The target is FliW, a flagellar assembly factor from Gammaproteobacteria. The binding site spans several strands with exposed hydrophobic side chains, bordered by loops that carry acidic residues.

Target sequence: MEIQTSSFGTQTISSDDILLFPKGLIGLEDHTEFKLFHEESENPTVYWLQSVTDADFIMSIIPPAALGLDYEIGLDDGEIDLIKLENSEDAIVVLIVYKQHEQDKSANDLDLKAIVKAPLVINTKTKLGLQKSLPKLDINR

Starting binder, 68 residues in three helices: MTLKEIREEVYRVYYENKNSPRLYQIMAETFERIKREEGITEGSEIYHKFMIMKDNMLAMADNVRKRQ

Folding the sequences together gives this model.
Amino acid sequence: MEIQTSSFGTQTISSDDILLFPKGLIGLEDHTEFKLFHEESENPTVYWLQSVTDADFIMSIIPPAALGLDYEIGLDDGEIDLIKLENSEDAIVVLIVYKQHEQDKSANDLDLKAIVKAPLVINTKTKLGLQKSLPKLDINR
Amino acid sequence: MTLKEIREEVYRVYYENKNSPRLYQIMAETFERIKREEGITEGSEIYHKFMIMKDNMLAMADNVRKRQ
């Protein structure tokens, strides 16, 4: 099938590759269907989460390890059922990141902010995901 | 306002300004205005979801920057 993207133009994708977030993203619950894109490399660092239905809706995501974070997240029974997780090893955790736009004269021009209190959890077998709110997370506060 | 009403307002602002080079800053200012006007503080019931909504929208606005 073909989808429209503002960043990558028209893309041909398999419907089997669509990620479904049944409850959407927190605060943005209307957007439930996404495609992951990455650069063509053996070990890409950054991925993009592109809405299937909105060409302008895209986010950058990275694994927590790329930021030196050791993430262990427990899902409750409702969350496990929501993404139909049968084995814990099928779940991956990723973080939405964005560049802060204010000018900064630090060592590199990149000042990335990761949404560490609301990681995405994706079941790689079912292609179902959720964004989990962790309001009491105390990682390097 | 409810979280749904807040979402609708911030989406309207986003799409009205999606071609602006100031989109990210406009969205940041919009969220700060709503936080102030609605009195949203750490004790508010909707606080955590509001702050995550802000982060998600700023992440989306940041990715528009490469079109400038």
């Amino acid at each position: 099938m073909e989808i429209q993207t503002s960043s990558f133009g028209t893309q041909t994708i398999s419907s089997d590759d669509i990620l479904l977030f049944p409850k959407g993203l927190i605060g943005l619950e209307d957007h439930t269907e996404f495609k992951l894109f990455h650069e063509e490399s053996e070990n890409p660092t950054v991925y993009w989460l592109q809405s299937v239905t909105d060409a302008d809706f895209i986010m950058s995501i990275i694994p927590p390890a790329a930021l030196g974070l050791d993430y262990e997240i427990g899902l409750d029974d409702g969350e496990i059922d929501l993404i139909k997780l049968e084995n814990s090893e099928d779940a991956i955790v990723v973080l939405i990141v964005y560049k802060q736009h204010e000018q900064d004269k630090s060592a590199n021009d990149l000042d990335l902010k990761a949404i560490v209190k609301a990681p995405l959890v994706i079941n790689t077998k079912t292609k179902l995901g959720l964004q989990k709110s962790l309001p009491k997370l105390d990682i390097n506060r | 306002m409810t979280l749904k009403e807040i979402r609708e307002e911030v989406y309207r602002v986003y799409y009205e300004n999606k071609n602006s080079p100031r989109l990210y800053q406009i969205m940041a200012e919009t969220f700060e205005r709503i936080k102030r006007e609605e009195g949203i503080t750490e004790g508010s019931e909707i606080y955590h979801k509001f702050m995550i909504m802000k982060d998600n929208m700023l992440a989306m606005a940041d990715n528009v920057r490469k079109r400038q």

The binder's third helix supplies most of the interface, lying across target I26, L28, F57 and Y98. Its first helix meets the loop holding target E29 and D30. All structures and outcomes here come from computational prediction, and none was measured in a lab. Each trial is compared with the baseline, the best design so far.

## Trial 1: Position 59

A59->L is computed to be unfavorable. This third-helix alanine rests against target Y98, and leucine also reaches target F57 and M59. However, binder Y24 and L58 lose contact with Y98, and binder D62 loses its hydrogen bond to the target's K99 backbone. The extra bulk probably displaces these neighbors.

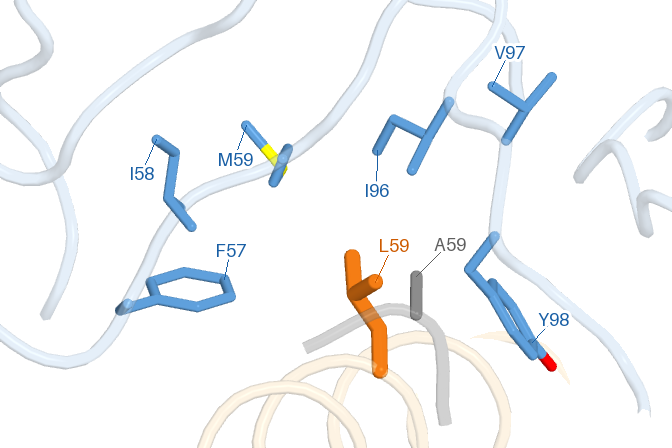
A59->L, with the old side chain gray, the new one orange, and target residues including F57, M59 and Y98 blue. Here and below, any dashes link polar atoms that lie close in one sampled model; only those that persist from model to model count as bonds in the text.

## Trial 2: Positions 52, 56 and 60

With I52->M/N56->F/M60->Y, the modelled interface deteriorates sharply. In the baseline's third helix, I52 touches target I26, A118 and S133, N56 hydrogen-bonds to target Q131 and the I26 backbone, and M60 meets target F57. The variant cannot be placed reliably, so its contacts are unknown. Phenylalanine cannot make asparagine's hydrogen bonds, and the new rings may crowd the site, but no single change can be blamed.

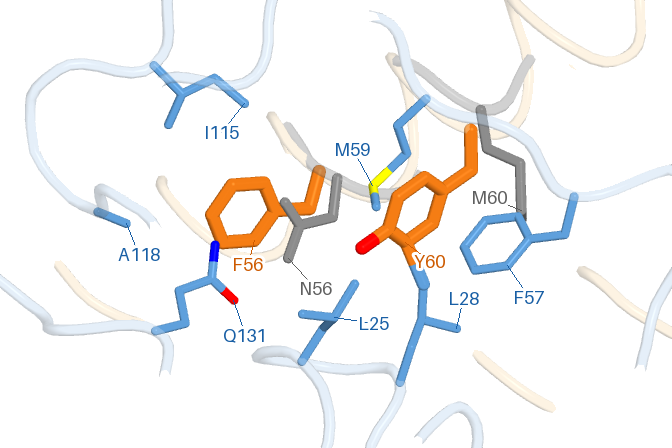
N56->F/M60->Y near target L28, F57, M59 and Q131.

## Trial 3: Position 8

E8->R leaves computed binding about the same. Neither side chain keeps a lasting contact with the target, which likely explains why this first-helix position tolerates a reversed charge.

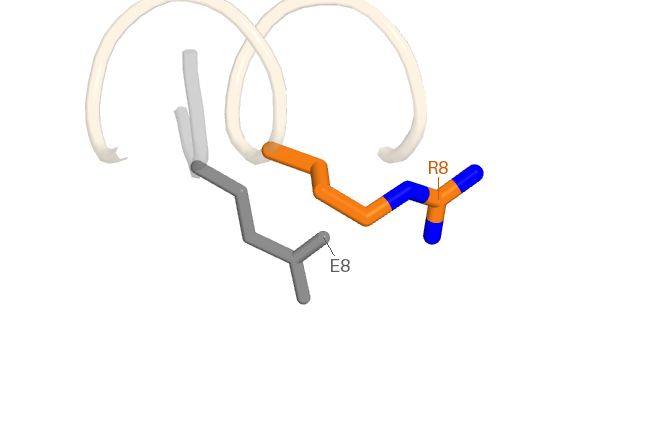
E8->R, with no target residue near enough to draw.

## Trial 4: Positions 7, 62 and 65

The predicted effect of R7->H/D62->L/R65->N is negative. In the first helix, histidine gives up arginine's salt bridges to target E29 and D30. In the third, leucine keeps aspartate's packing but cannot replace its hydrogen bonds to target H101 and the K99 backbone. Binder positions 65 and 24 also lose touch with H101. Lost polar contacts are a plausible cause, though this trial cannot separate them.

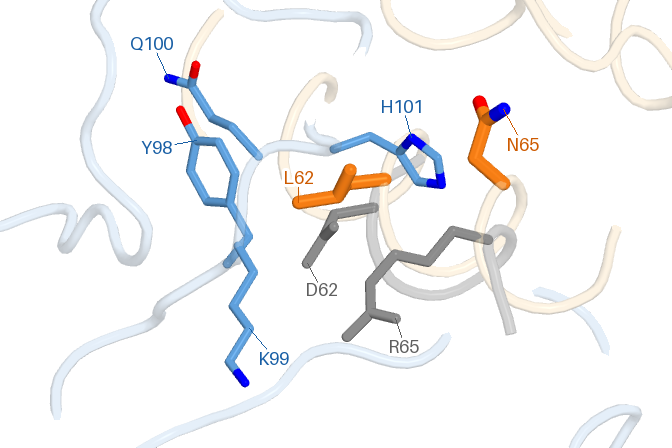
D62->L/R65->N beside target Y98, K99, Q100 and H101.

## Trial 5: Position 63

With N63->E, computed binding goes up substantially. Asparagine, late in the third helix, touches target I58 and hydrogen-bonds to target S60. Glutamate keeps both contacts and adds packing and a hydrogen bond with target W48. Its greater length probably brings an acceptor within reach of the tryptophan's ring NH. Elsewhere, binder Y11 gains a hydrogen bond to target D30. This variant becomes the baseline.

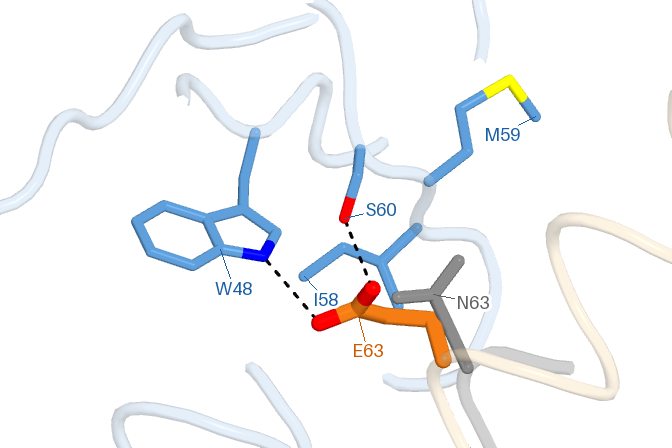
N63->E with target W48, I58, M59 and S60.

## Trial 6: Position 62

D62->S is computed to be roughly neutral. Aspartate lies against target Y98 and K99 and bonds to the latter's backbone, whereas the smaller serine only grazes them. Binder E63 also loses its packing against target W48. These contacts appear dispensable, and the baseline keeps D62.

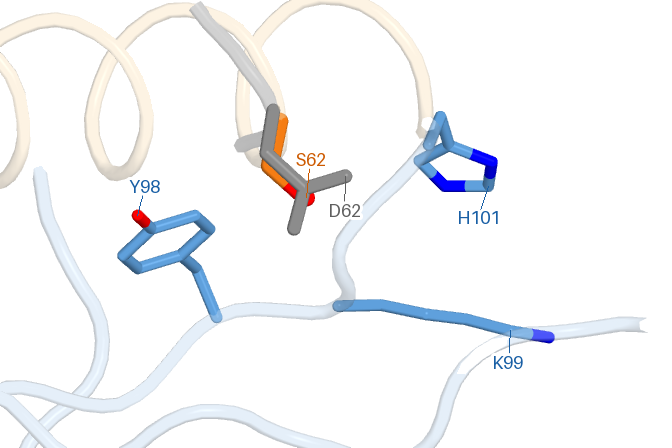
D62->S near target Y98, K99 and H101.

## Trial 7: Position 60

The M60->I variant is expected to be a weaker binder. Both side chains sit against target F57 and M59. Binder E63 loses its packing against target W48, but that also happened in the previous trial without a clear cost. The contacts leave this result unexplained.

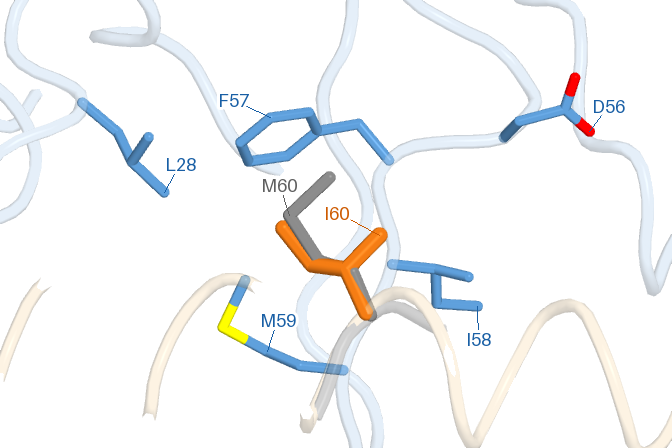
M60->I among target L28, F57 and M59.

## Trial 8: Positions 14, 24 and 60

With Y14->F/Y24->K/M60->I, the modelled interface improves, and all three changes enter the baseline. In the first helix, F14 gives up tyrosine's hydrogen bond to the target's D56 backbone but adds contact with the ring of target F57. In the second, K24 trades packing against target Y98 and H101 for a hydrogen bond to the target's K99 backbone.

Binder I60 still meets target F57 and M59. Because that change was unfavorable alone, the gain probably comes from one or both of the others, or from the combination.

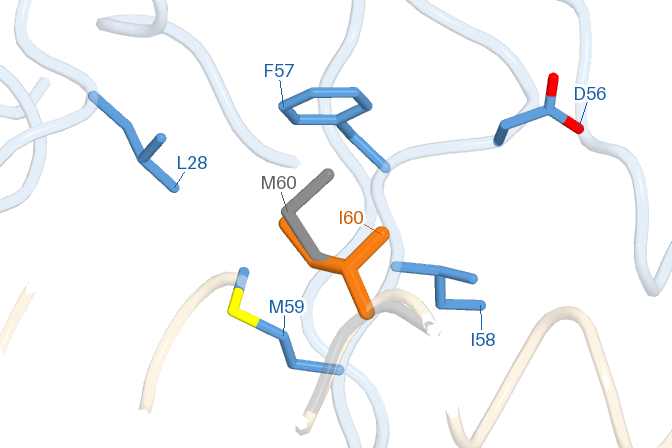
M60->I, one of this trial's changes, beside target D56, F57 and M59.

## Trial 9: Position 7

R7->E sends computed binding down. Arginine forms salt bridges with target E29 and D30. Glutamate finds a hydrogen bond to the E29 backbone but places a negative charge beside both acids, and binder Y11 loses its hold on D30. Repulsion is the likely problem, and a new salt bridge from binder K4 to target D30 does not make up the difference.

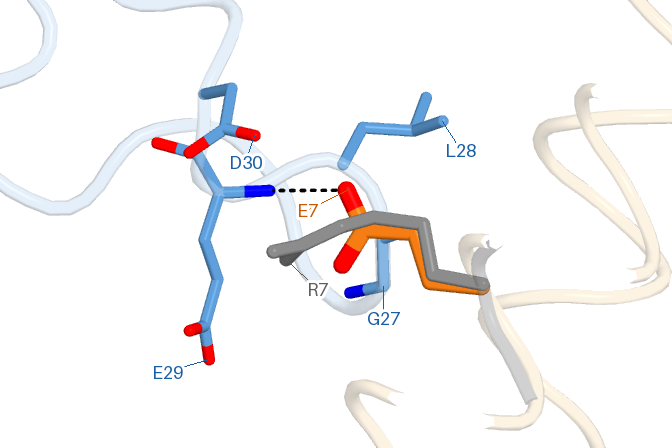
R7->E against target G27, L28, E29 and D30.

## Trial 10: Position 11

Y11->F has a negative predicted effect. This first-helix ring still rests on target L28 and F57, but without the hydroxyl it loses its hydrogen bond and packing with target D30. Tyrosine seems to suit this spot because it serves both the hydrophobic surface and the acidic loop.

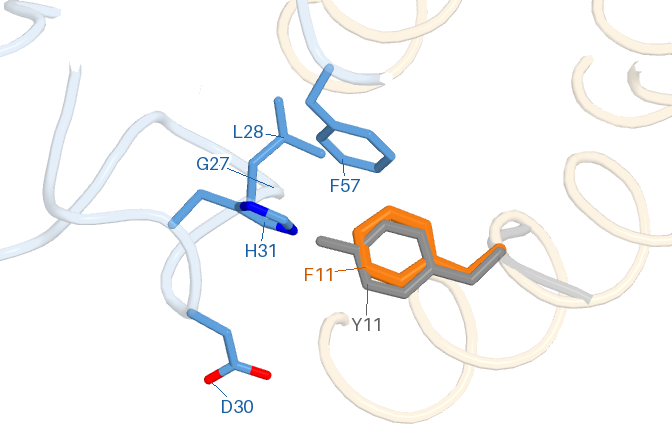
Y11->F near target L28, D30 and F57.

## Trial 11: Positions 56, 57 and 63

N56->L/M57->I/E63->D is computed to be strongly unfavorable. Leucine touches target L28 and I115 but forfeits asparagine's hydrogen bonds to target Q131 and the I26 backbone. Isoleucine keeps target L28 and loses F57. The shorter aspartate still bonds to target S60 but no longer lies against I58 and M59. Any of these losses along the binder's third helix could contribute.

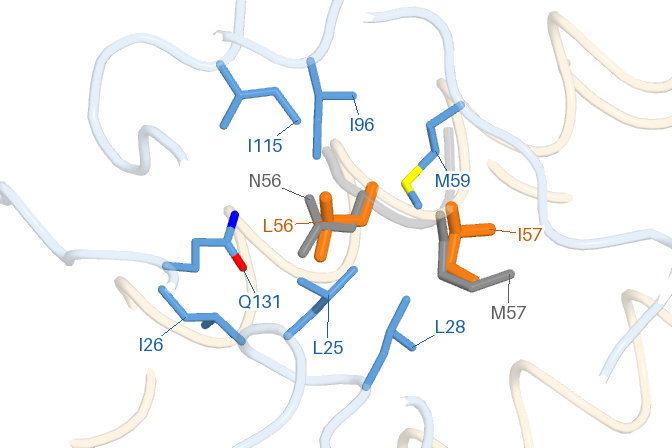
N56->L/M57->I with target I26, L28, I115 and Q131.

## Trial 12: Position 53

After M53->R, predicted binding is essentially unchanged. Arginine keeps this third-helix position's contact with target G27, reaches target I26 and forms a salt bridge with target E29. Meanwhile, binder K49, I52 and N56 lose some packing, which may cancel the benefit. The baseline retains methionine.

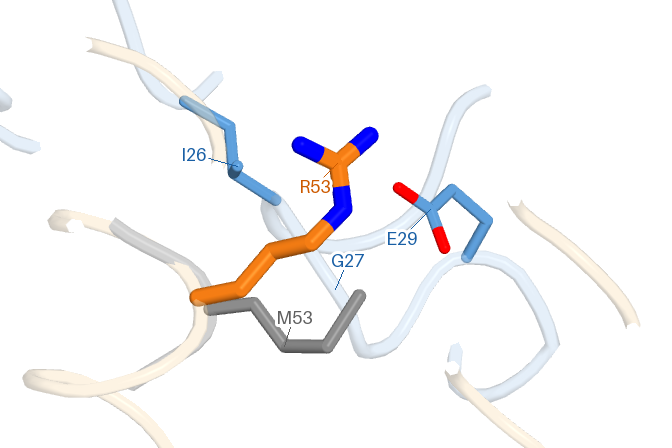
M53->R beside target I26, G27 and E29.

## Trial 13: Position 15

Y15->A makes little difference to computed binding. The first-helix tyrosine touches and hydrogen-bonds to target D54, while alanine has no stable contact. That bond may be worth little more than the bonds each partner can make with water. Y15 stays in the baseline.

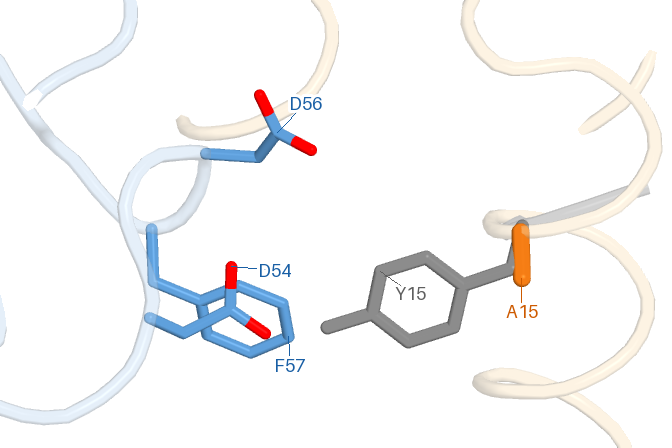
Y15->A near target D54, D56 and F57.

## Trial 14: Position 65

R65->V is computed to be favorable and is carried forward. Near the end of the third helix, arginine forms a salt bridge with target E102, which valine merely brushes. The contacts do not explain why giving up this pairing helps.

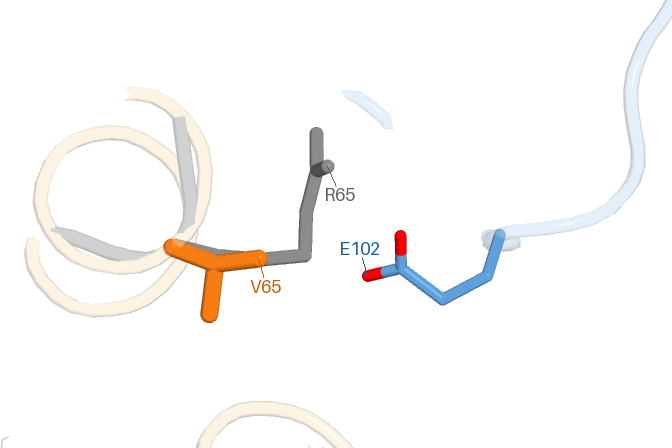
R65->V next to target E102.

## Trial 15: Position 24

The predicted effect of K24->R is about neutral. Lysine hydrogen-bonds to the target's K99 backbone and, in this baseline, forms a salt bridge with target E102. Arginine instead settles against target L110. Either long, basic side chain seems acceptable here, and lysine remains.

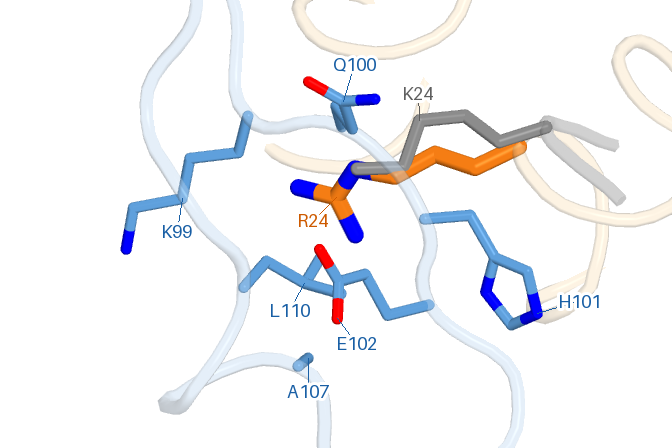
K24->R with target K99, E102 and L110.

## Trial 16: Position 52

With I52->F, computed binding holds roughly steady. Phenylalanine keeps isoleucine's contacts with target I26, A118 and S133 and extends to I115 and K117, while binder D55 loses packing against target Y98. There appears to be room for a ring but little reward for it, so the baseline keeps I52.

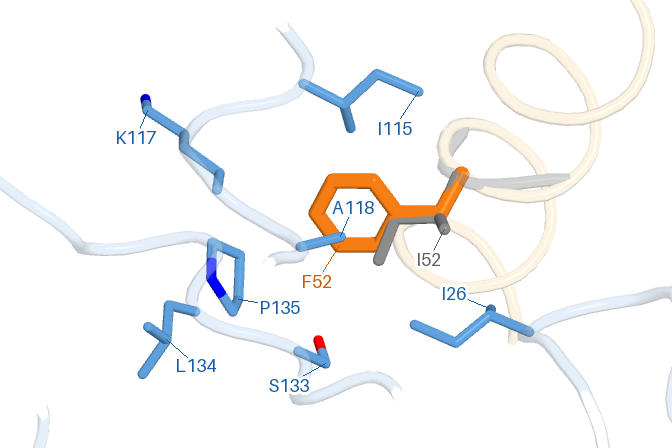
I52->F among target I26, I115, K117, A118 and S133.

## The overall best design

The best design carries Y14->F/Y24->K/M60->I/N63->E/R65->V. Its interface is predicted with confidence, and it is expected to be a much stronger binder than the start.

Final sequence: MTLKEIREEVYRVFYENKNSPRLKQIMAETFERIKREEGITEGSEIYHKFMIMKDNMLAIADEVVKRQ

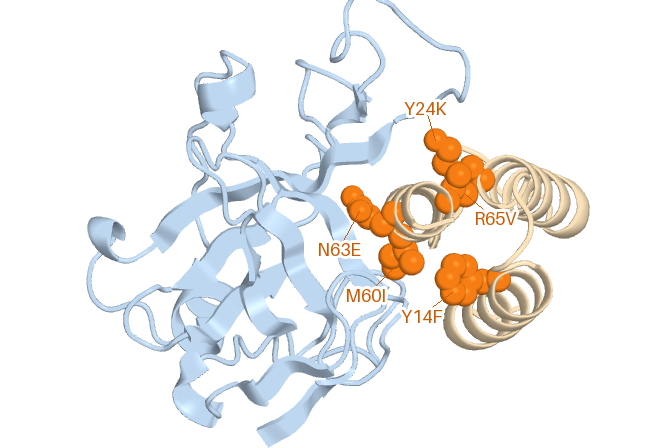
The final complex, with the target pale blue, the binder pale orange and side chains that differ from the start as orange spheres.

## What FliW wants from a binder

The predictions favor a hydrophobic helix face supported by well-placed polar groups. Binder positions 52, 57, 58, 59 and 60 cover target I26, L28, F57, M59 and Y98. The clearest polar preferences are glutamate at 63 for target W48 and S60, arginine at 7 for target E29 and D30, and tyrosine at 11 for target D30. Binder N56 also looks worth keeping for its hydrogen bonds, although it was only replaced alongside other changes.

Valine is favored over arginine at binder position 65, while F14, K24 and I60 are supported only as a set. Positions 8, 15, 52, 53 and 62 tolerate the single changes tried. The predictions argue against a bulky side chain at 59, a negative charge at 7, removing the hydroxyl at 11 and introducing isoleucine at 60 on its own.